# Mutating a helical minibinder against StrG

The target is StrG, a streptomycin biosynthesis protein from Actinomycetes. Its site combines exposed leucine, isoleucine and aromatic side chains with polar loops and several charged residues.

Target sequence: MAKYTRLRYDVTEVPLADLVREVMGEEDLEGLAASDRVATRETDQSTPYHRRFYDNVDVISPVYRTLVHRLLGDEVDAVYIQRIPTFRVHLRNSVAVGSWHRDRDFGHDPSEVNYWVPLTRAYGNNTLWIDEEPVHAEYGEVIVFDGANSWHGNVVNDTETSRVSMDFRTLPRSSYEPNDRKSISYGLPFRLGEYWDTV

The starting design is a 77-residue minibinder that faces this site mainly with its second and third helices.

Starting sequence: SALEELINDFLSYLDKYENSEDEEIRETVKEIKEDIGKISKMLESIKDPKQRRLFAREFESALLIAEALFKQFVEER

In silico complex, binder last:
Amino acid sequence: MAKYTRLRYDVTEVPLADLVREVMGEEDLEGLAASDRVATRETDQSTPYHRRFYDNVDVISPVYRTLVHRLLGDEVDAVYIQRIPTFRVHLRNSVAVGSWHRDRDFGHDPSEVNYWVPLTRAYGNNTLWIDEEPVHAEYGEVIVFDGANSWHGNVVNDTETSRVSMDFRTLPRSSYEPNDRKSISYGLPFRLGEYWDTV
Amino acid sequence: SALEELINDFLSYLDKYENSEDEEIRETVKEIKEDIGKISKMLESIKDPKQRRLFAREFESALLIAEALFKQFVEER
Repeated sequence: MAKYTRLRYDVTEVPLADLVREVMGEEDLEGLAASDRVATRETDQSTPYHRRFYDNVDVISPVYRTLVHRLLGDEVDAVYIQRIPTFRVHLRNSVAVGSWHRDRDFGHDPSEVNYWVPLTRAYGNNTLWIDEEPVHAEYGEVIVFDGANSWHGNVVNDTETSRVSMDFRTLPRSSYEPNDRKSISYGLPFRLGEYWDTV
Repeated sequence: SALEELINDFLSYLDKYENSEDEEIRETVKEIKEDIGKISKMLESIKDPKQRRLFAREFESALLIAEALFKQFVEER
């Protein structure tokens, strides 16, 4: 079985990177300034870039949902999607270490499917890693993988460019149960709504 | 730490709504503060540095999303 599959979408019709640049007020997602990097500790998921993304999720969500329709076609009626996509920034010279894990060990349903959506090129050590192999990708490609059951993570970005991406999950509607499989890290944001949504 | 600063900043923001005239807002603030406390204690109990870092990274994301959703919640009311 392949470790992952690769999909493509038309970035001129779904200009997700342009939208993210506009929302963040940054012209070059690969050149995010090192001077914005204050800490080398636990801040790789709460940078000012992450805050700008989530504060503007209302603007991002329609384009994200259009992306999902383009990727899944008629299959959208068979799944629930992650309501708010996860935003990732892997800055140059970041000391973020590989947080290698399987999502099922953190309360995720084994039937979930992961979609990794790079907004910049992913190469060298700035990629997602699945089963100990780097996953090279370009903007306009989507990596579909079994994150619930496969070991995945990242390593320190020693490349000359930042890697910016988002990711989301789907769950077959037939697998949905009223959810008490929350890890503690899921519970907080979804006190204000649901993790799973229709498209 | 950066995580402690994020937590404290969010708690300070929530304090602005602690005495809101809207009962749902008051209850939501109380519930969020309780969740933050529980999650913080779980993080403190994790001894394996790798698992602790993974948990902390998820906690950071959860805090930012919760803040964004809370802002929408109060603005729509």

All structures and binding outcomes here are computed predictions, and none has been measured experimentally. Each trial is compared with the template, meaning the best design so far.

## Trial 1: E31L/E58L

Replacing two binder glutamates with leucine, E31L/E58L, gives a large predicted loss. In the template, Glu31 on helix 2 rests against target Arg191, and Glu58 on helix 3 grazes target Ser185. The variant cannot be placed reliably, so its contacts are unknown. Removing negative charge near target arginines may be the problem, but neither mutation is tested alone.

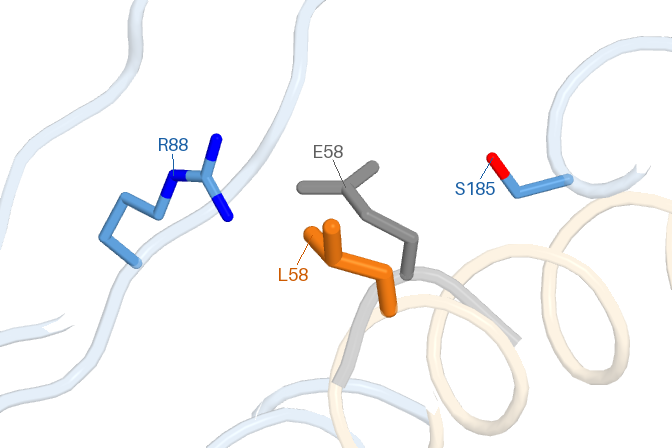
E58L overlaid on the template's pose near target Arg88 and Ser185, with the old side chain gray, the new one orange and target residues blue. Dashes in these pictures mark polar contacts in a single prediction; the text follows the consensus of the predictions, so the two can differ.

## Trial 2: L64F

L64F, on helix 3, is predicted to stabilize the complex. The binder's leucine sits against target Ser46, His50, Arg51 and Tyr54, and phenylalanine keeps the same neighbors. Its larger, flat ring probably fills this partly aromatic patch better.

Elsewhere, binder Glu58 gains a salt bridge to target Arg88, while binder Ala2 leaves target Thr43. L64F joins the template.

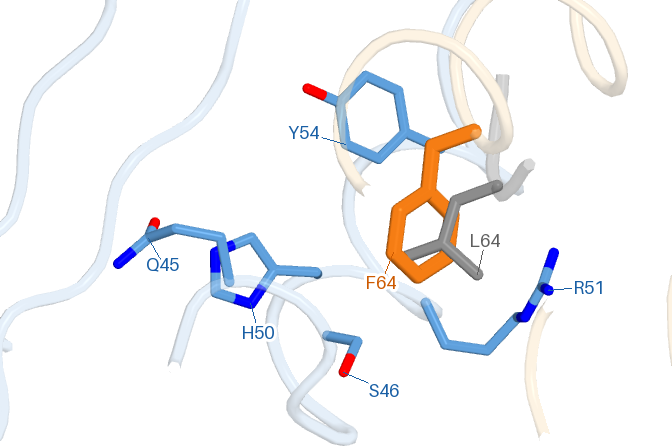
L64F among target Ser46, His50, Arg51 and Tyr54.

## Trial 3: K50E/F64Y

The helix 3 pair K50E/F64Y is expected to hurt badly. Binder position 50 hydrogen-bonds to target Ser99 through its backbone, a bond that survives the charge reversal. Binder Tyr64 keeps the ring's neighbors and adds a hydrogen bond to target Ser46.

These contacts do not explain the loss. Burying a hydroxyl could be costly, as could the new negative charge.

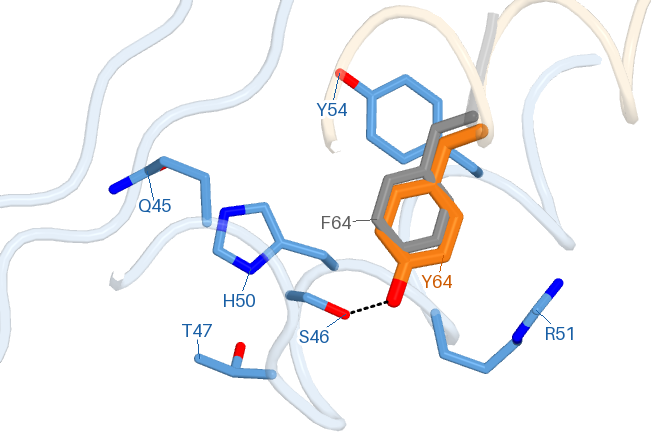
F64Y with target Ser46, His50, Arg51 and Tyr54.

## Trial 4: E58M/E60Q

E58M/E60Q is computed to be strongly unfavorable. In the template, binder Glu58 forms a salt bridge with target Arg88, hydrogen-bonds to Ser185 and touches Ile184. Binder Glu60 hydrogen-bonds to target Thr43, Ser46 and the Gln45 backbone.

No dependable pose emerges for the variant. Both trials that make position 58 hydrophobic end this way, which suggests that its carboxylate matters, although each includes a second mutation.

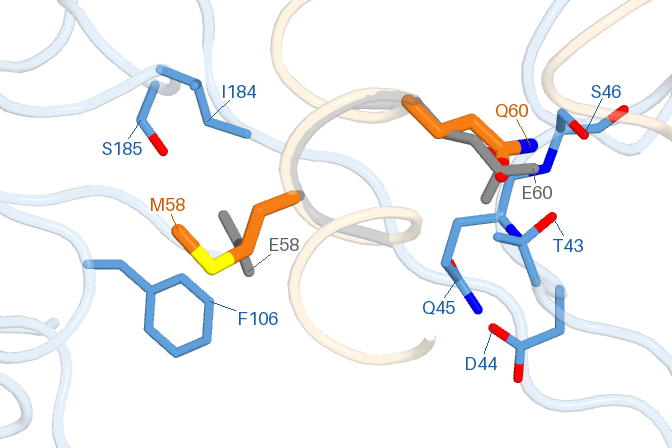
E58M/E60Q overlaid on the template's pose near target Thr43, Gln45, Ser46, Ile184 and Ser185.

## Trial 5: I39V

I39V leaves predicted binding about the same. On helix 2, binder Ile39 lies against target Ile184 and Leu188, whereas the shorter valine only brushes Leu188. Close packing here appears dispensable, but with nothing gained the template keeps isoleucine.

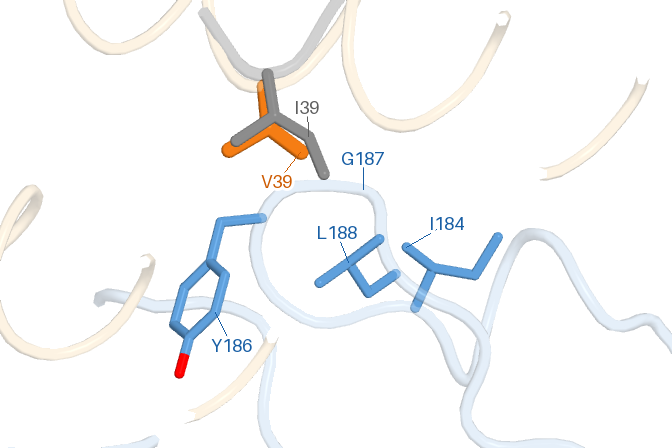
I39V beside target Ile184 and Leu188.

## Trial 6: E76K

The charge reversal E76K is computed to be neutral. Binder Glu76, at the end of helix 3, forms a salt bridge with target Arg83, and lysine finds no lasting partner. An ion pair at a helix end is often well solvated, which may explain why losing this one costs so little.

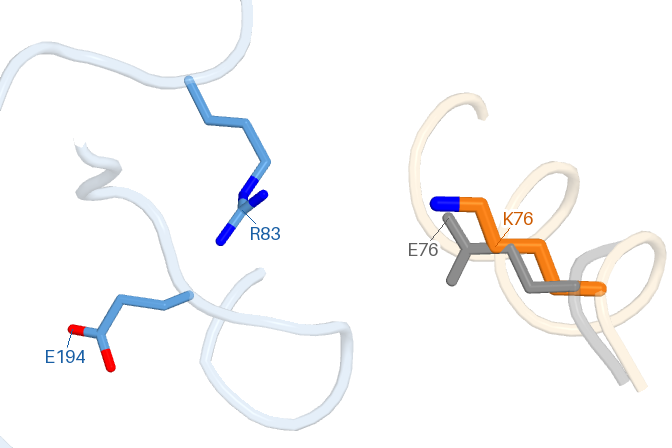
E76K near target Arg83 and Glu194.

## Trial 7: R52H

With R52H, the prediction hardly moves. Neither arginine nor histidine at this helix 3 position makes a persistent contact with StrG. Binder Leu69 loses touch with target Glu194, at no evident cost.

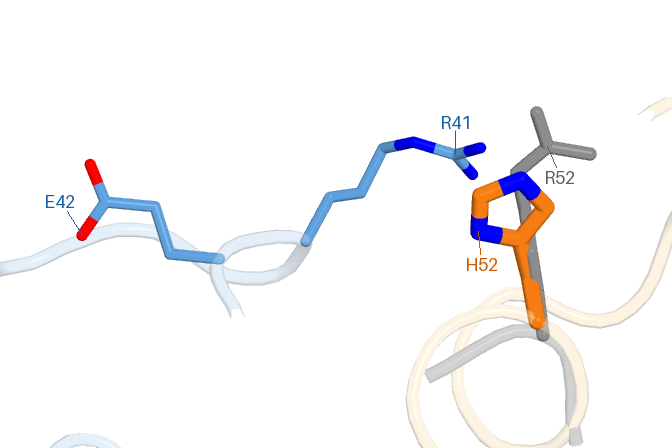
R52H with target Arg41 and Glu42.

## Trial 8: E60I/A66R

E60I/A66R is predicted to diminish binding sharply. Isoleucine at binder position 60 still touches target Ser46 but loses the glutamate's hydrogen bonds to that loop. Binder Ala66 sits against target Leu188; arginine keeps that contact and also reaches Pro189 and the Gly187 backbone.

The binder shifts on the target as well. Lost hydrogen bonds, extra bulk at position 66 or both could be responsible.

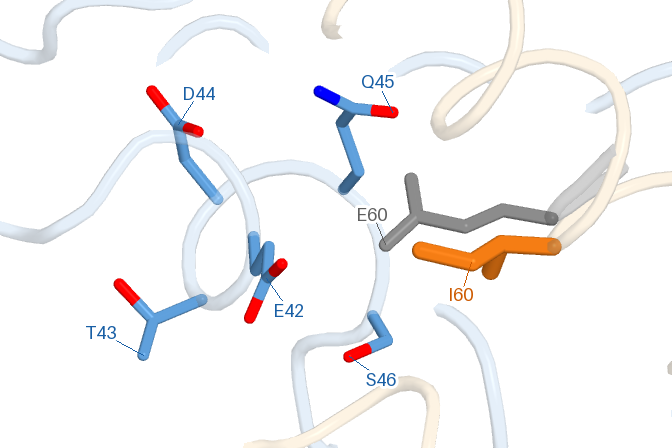
E60I beside target Thr43, Asp44, Gln45 and Ser46.

## Trial 9: D35N/L54G

D35N/L54G brings a predicted gain. On helix 2, binder Asp35 has salt bridges to target Arg181 and Arg191, which asparagine trades for a hydrogen bond to the Gly187 backbone. On helix 3, binder Leu54 leans on target His101 and Phe106, while glycine only skims these and Ser99.

Nearby, binder Lys50 now meets target Trp100, binder Arg57 hydrogen-bonds to target Ser99, and binder Glu58 reaches target Phe106. Removing the leucine may let its neighbors settle closer, though the credit cannot be divided. Both mutations enter the template.

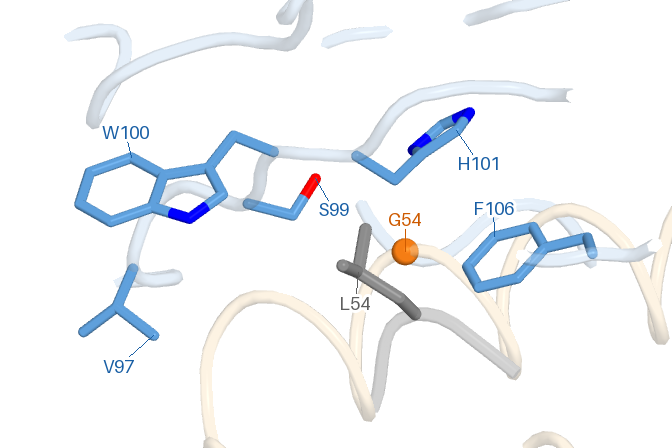
L54G facing target Ser99, Trp100, His101 and Phe106.

## Trial 10: I39L/R57E

I39L/R57E makes no clear predicted difference. Binder Leu39 makes only glancing contact with target Gly187 and Leu188. Binder Arg57 has a salt bridge to target Asp44 and hydrogen bonds to Ser99, Asn154 and the Val97 backbone. Of these, glutamate keeps only the Ser99 bond, and it puts a negative charge near Asp44. The contacts leave this tolerance unexplained.

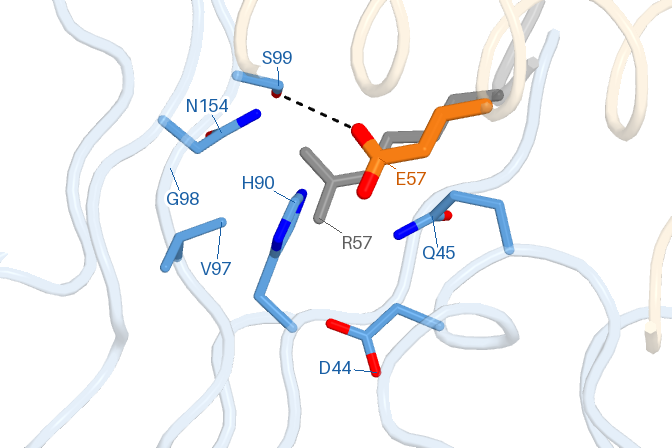
R57E among target Asp44, Val97, Ser99 and Asn154.

## Trial 11: D9E

D9E, on helix 1, is expected to neither help nor hurt. Binder Asp9 has no regular target partner, and the longer glutamate just reaches target Arg51. Binder Glu5 gains a salt bridge to target Arg41 while binder Glu31 loses one to target Arg191, so the changes may offset each other.

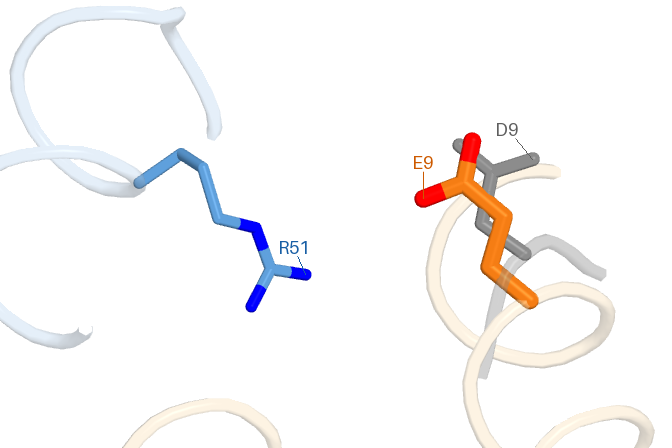
D9E near target Arg51.

## Trial 12: F55Y/R57H

Together, F55Y/R57H are predicted to destabilize the complex. Binder Phe55 contacts target Phe106 and Ile184, but tyrosine retains only Phe106. Binder His57 touches target Thr43 and makes none of the arginine's polar bonds.

Since position 57 tolerates glutamate in trial 10, those lost bonds are unlikely to be the whole story. The tyrosine hydroxyl may suit its hydrophobic surroundings poorly, or the histidine ring may fit badly.

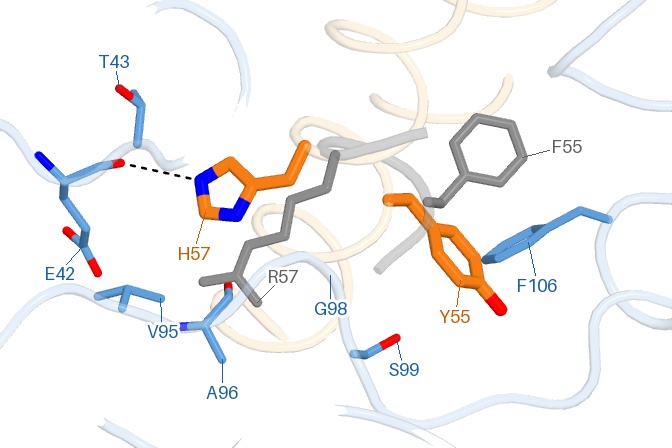
F55Y/R57H with target Thr43, Ser99 and Phe106.

## Trial 13: Q51N

Predicted binding holds steady with Q51N. Binder Gln51, early in helix 3, lies against target Trp151, and the shorter asparagine gives up that contact. It therefore seems to contribute little.

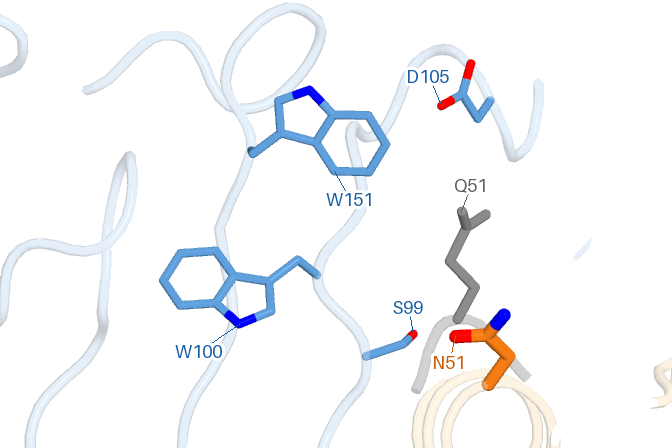
Q51N near target Trp100 and Trp151.

## Trial 14: F59Y

F59Y is computed to be level with the template. Binder Phe59 only grazes target Ile184, and tyrosine has no consistent contact. This helix 3 position seems peripheral enough to accommodate a hydroxyl.

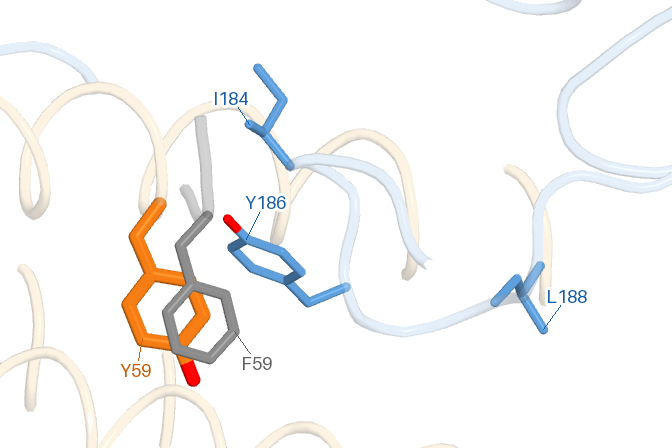
F59Y near target Ile184, Tyr186 and Leu188.

## Trial 15: D9E/E75K

D9E/E75K yields essentially no predicted change. Binder Glu9 again brushes target Arg51. Near the end of helix 3, binder Glu75 has no stable partner, whereas lysine forms a salt bridge with target Asp58. As in trial 6, an ion pair at this end seems to count for little.

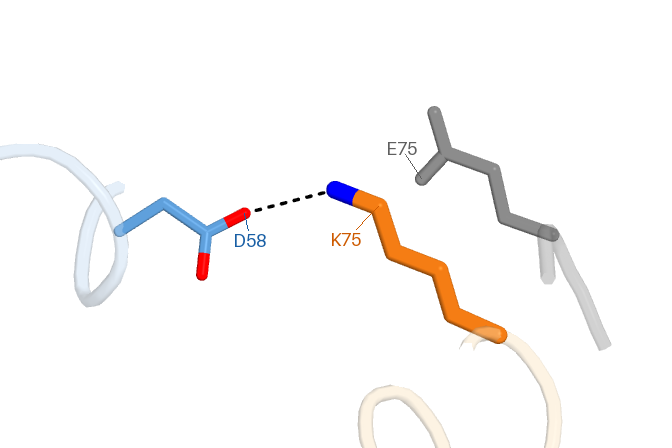
E75K beside target Asp58.

## Trial 16: D9E/R57E

Combining D9E/R57E is also predicted to be neutral. Binder Glu9 now forms salt bridges with target Arg37 and Arg51. Binder Glu57 lies against target Thr43 and Gln45, close to the like-charged Asp44, without the arginine's bonds. The effects may cancel, though trials 10 and 11 suggest that both are simply small.

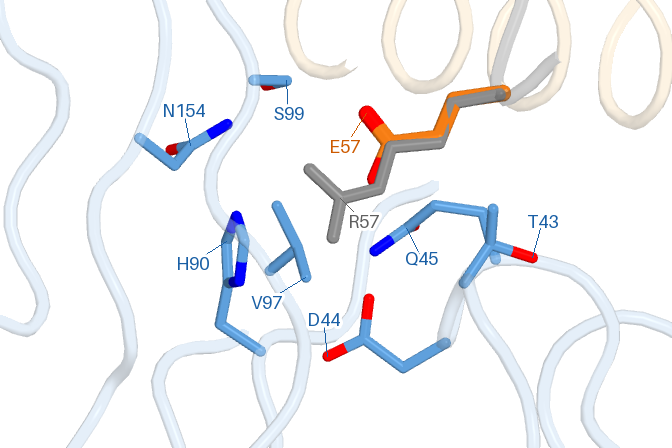
R57E with target Thr43, Asp44 and Gln45.

## The best design and what StrG wants

The best design is the template from trial 9, carrying D35N/L54G/L64F. It is predicted to bind better than the start, and its interface is modelled with confidence.

Final sequence: SALEELINDFLSYLDKYENSEDEEIRETVKEIKENIGKISKMLESIKDPKQRRGFAREFESALFIAEALFKQFVEER

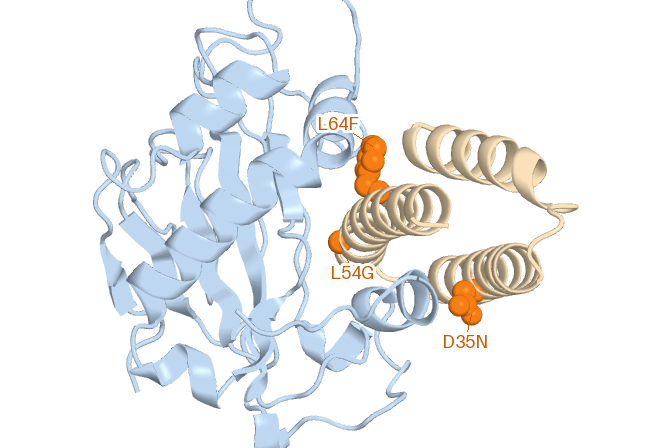
The final complex, with StrG pale blue, the binder pale orange and the side chains changed by D35N/L54G/L64F as orange spheres.

The predictions favor an interface carried by helix 3. The clearest preference is phenylalanine over leucine at binder position 64, against target His50 and Tyr54. Binder Gly54 and Asn35 are favored as a pair. Glutamates at binder positions 58 and 60 look worth keeping, the first pairing with target Arg88 and Arg169, the second hydrogen-bonding to target Gln45 and Ser46.

Nonpolar binder residues complete the modelled interface: Phe55 meets target Phe106 and Ile184, and the small Ala66 meets target Leu188. The untested binder residues Ile32, Leu69 and Phe70 surround target Leu192.

The predictions argue against hydrophobic replacements at binder positions 58 and 60, arginine at 66 and tyrosine at 55 or 64. Each warning comes from a double mutation, so the partner changes remain suspect too. Adding salt bridges at the rim, as at binder positions 9 and 75, brings no clear predicted benefit.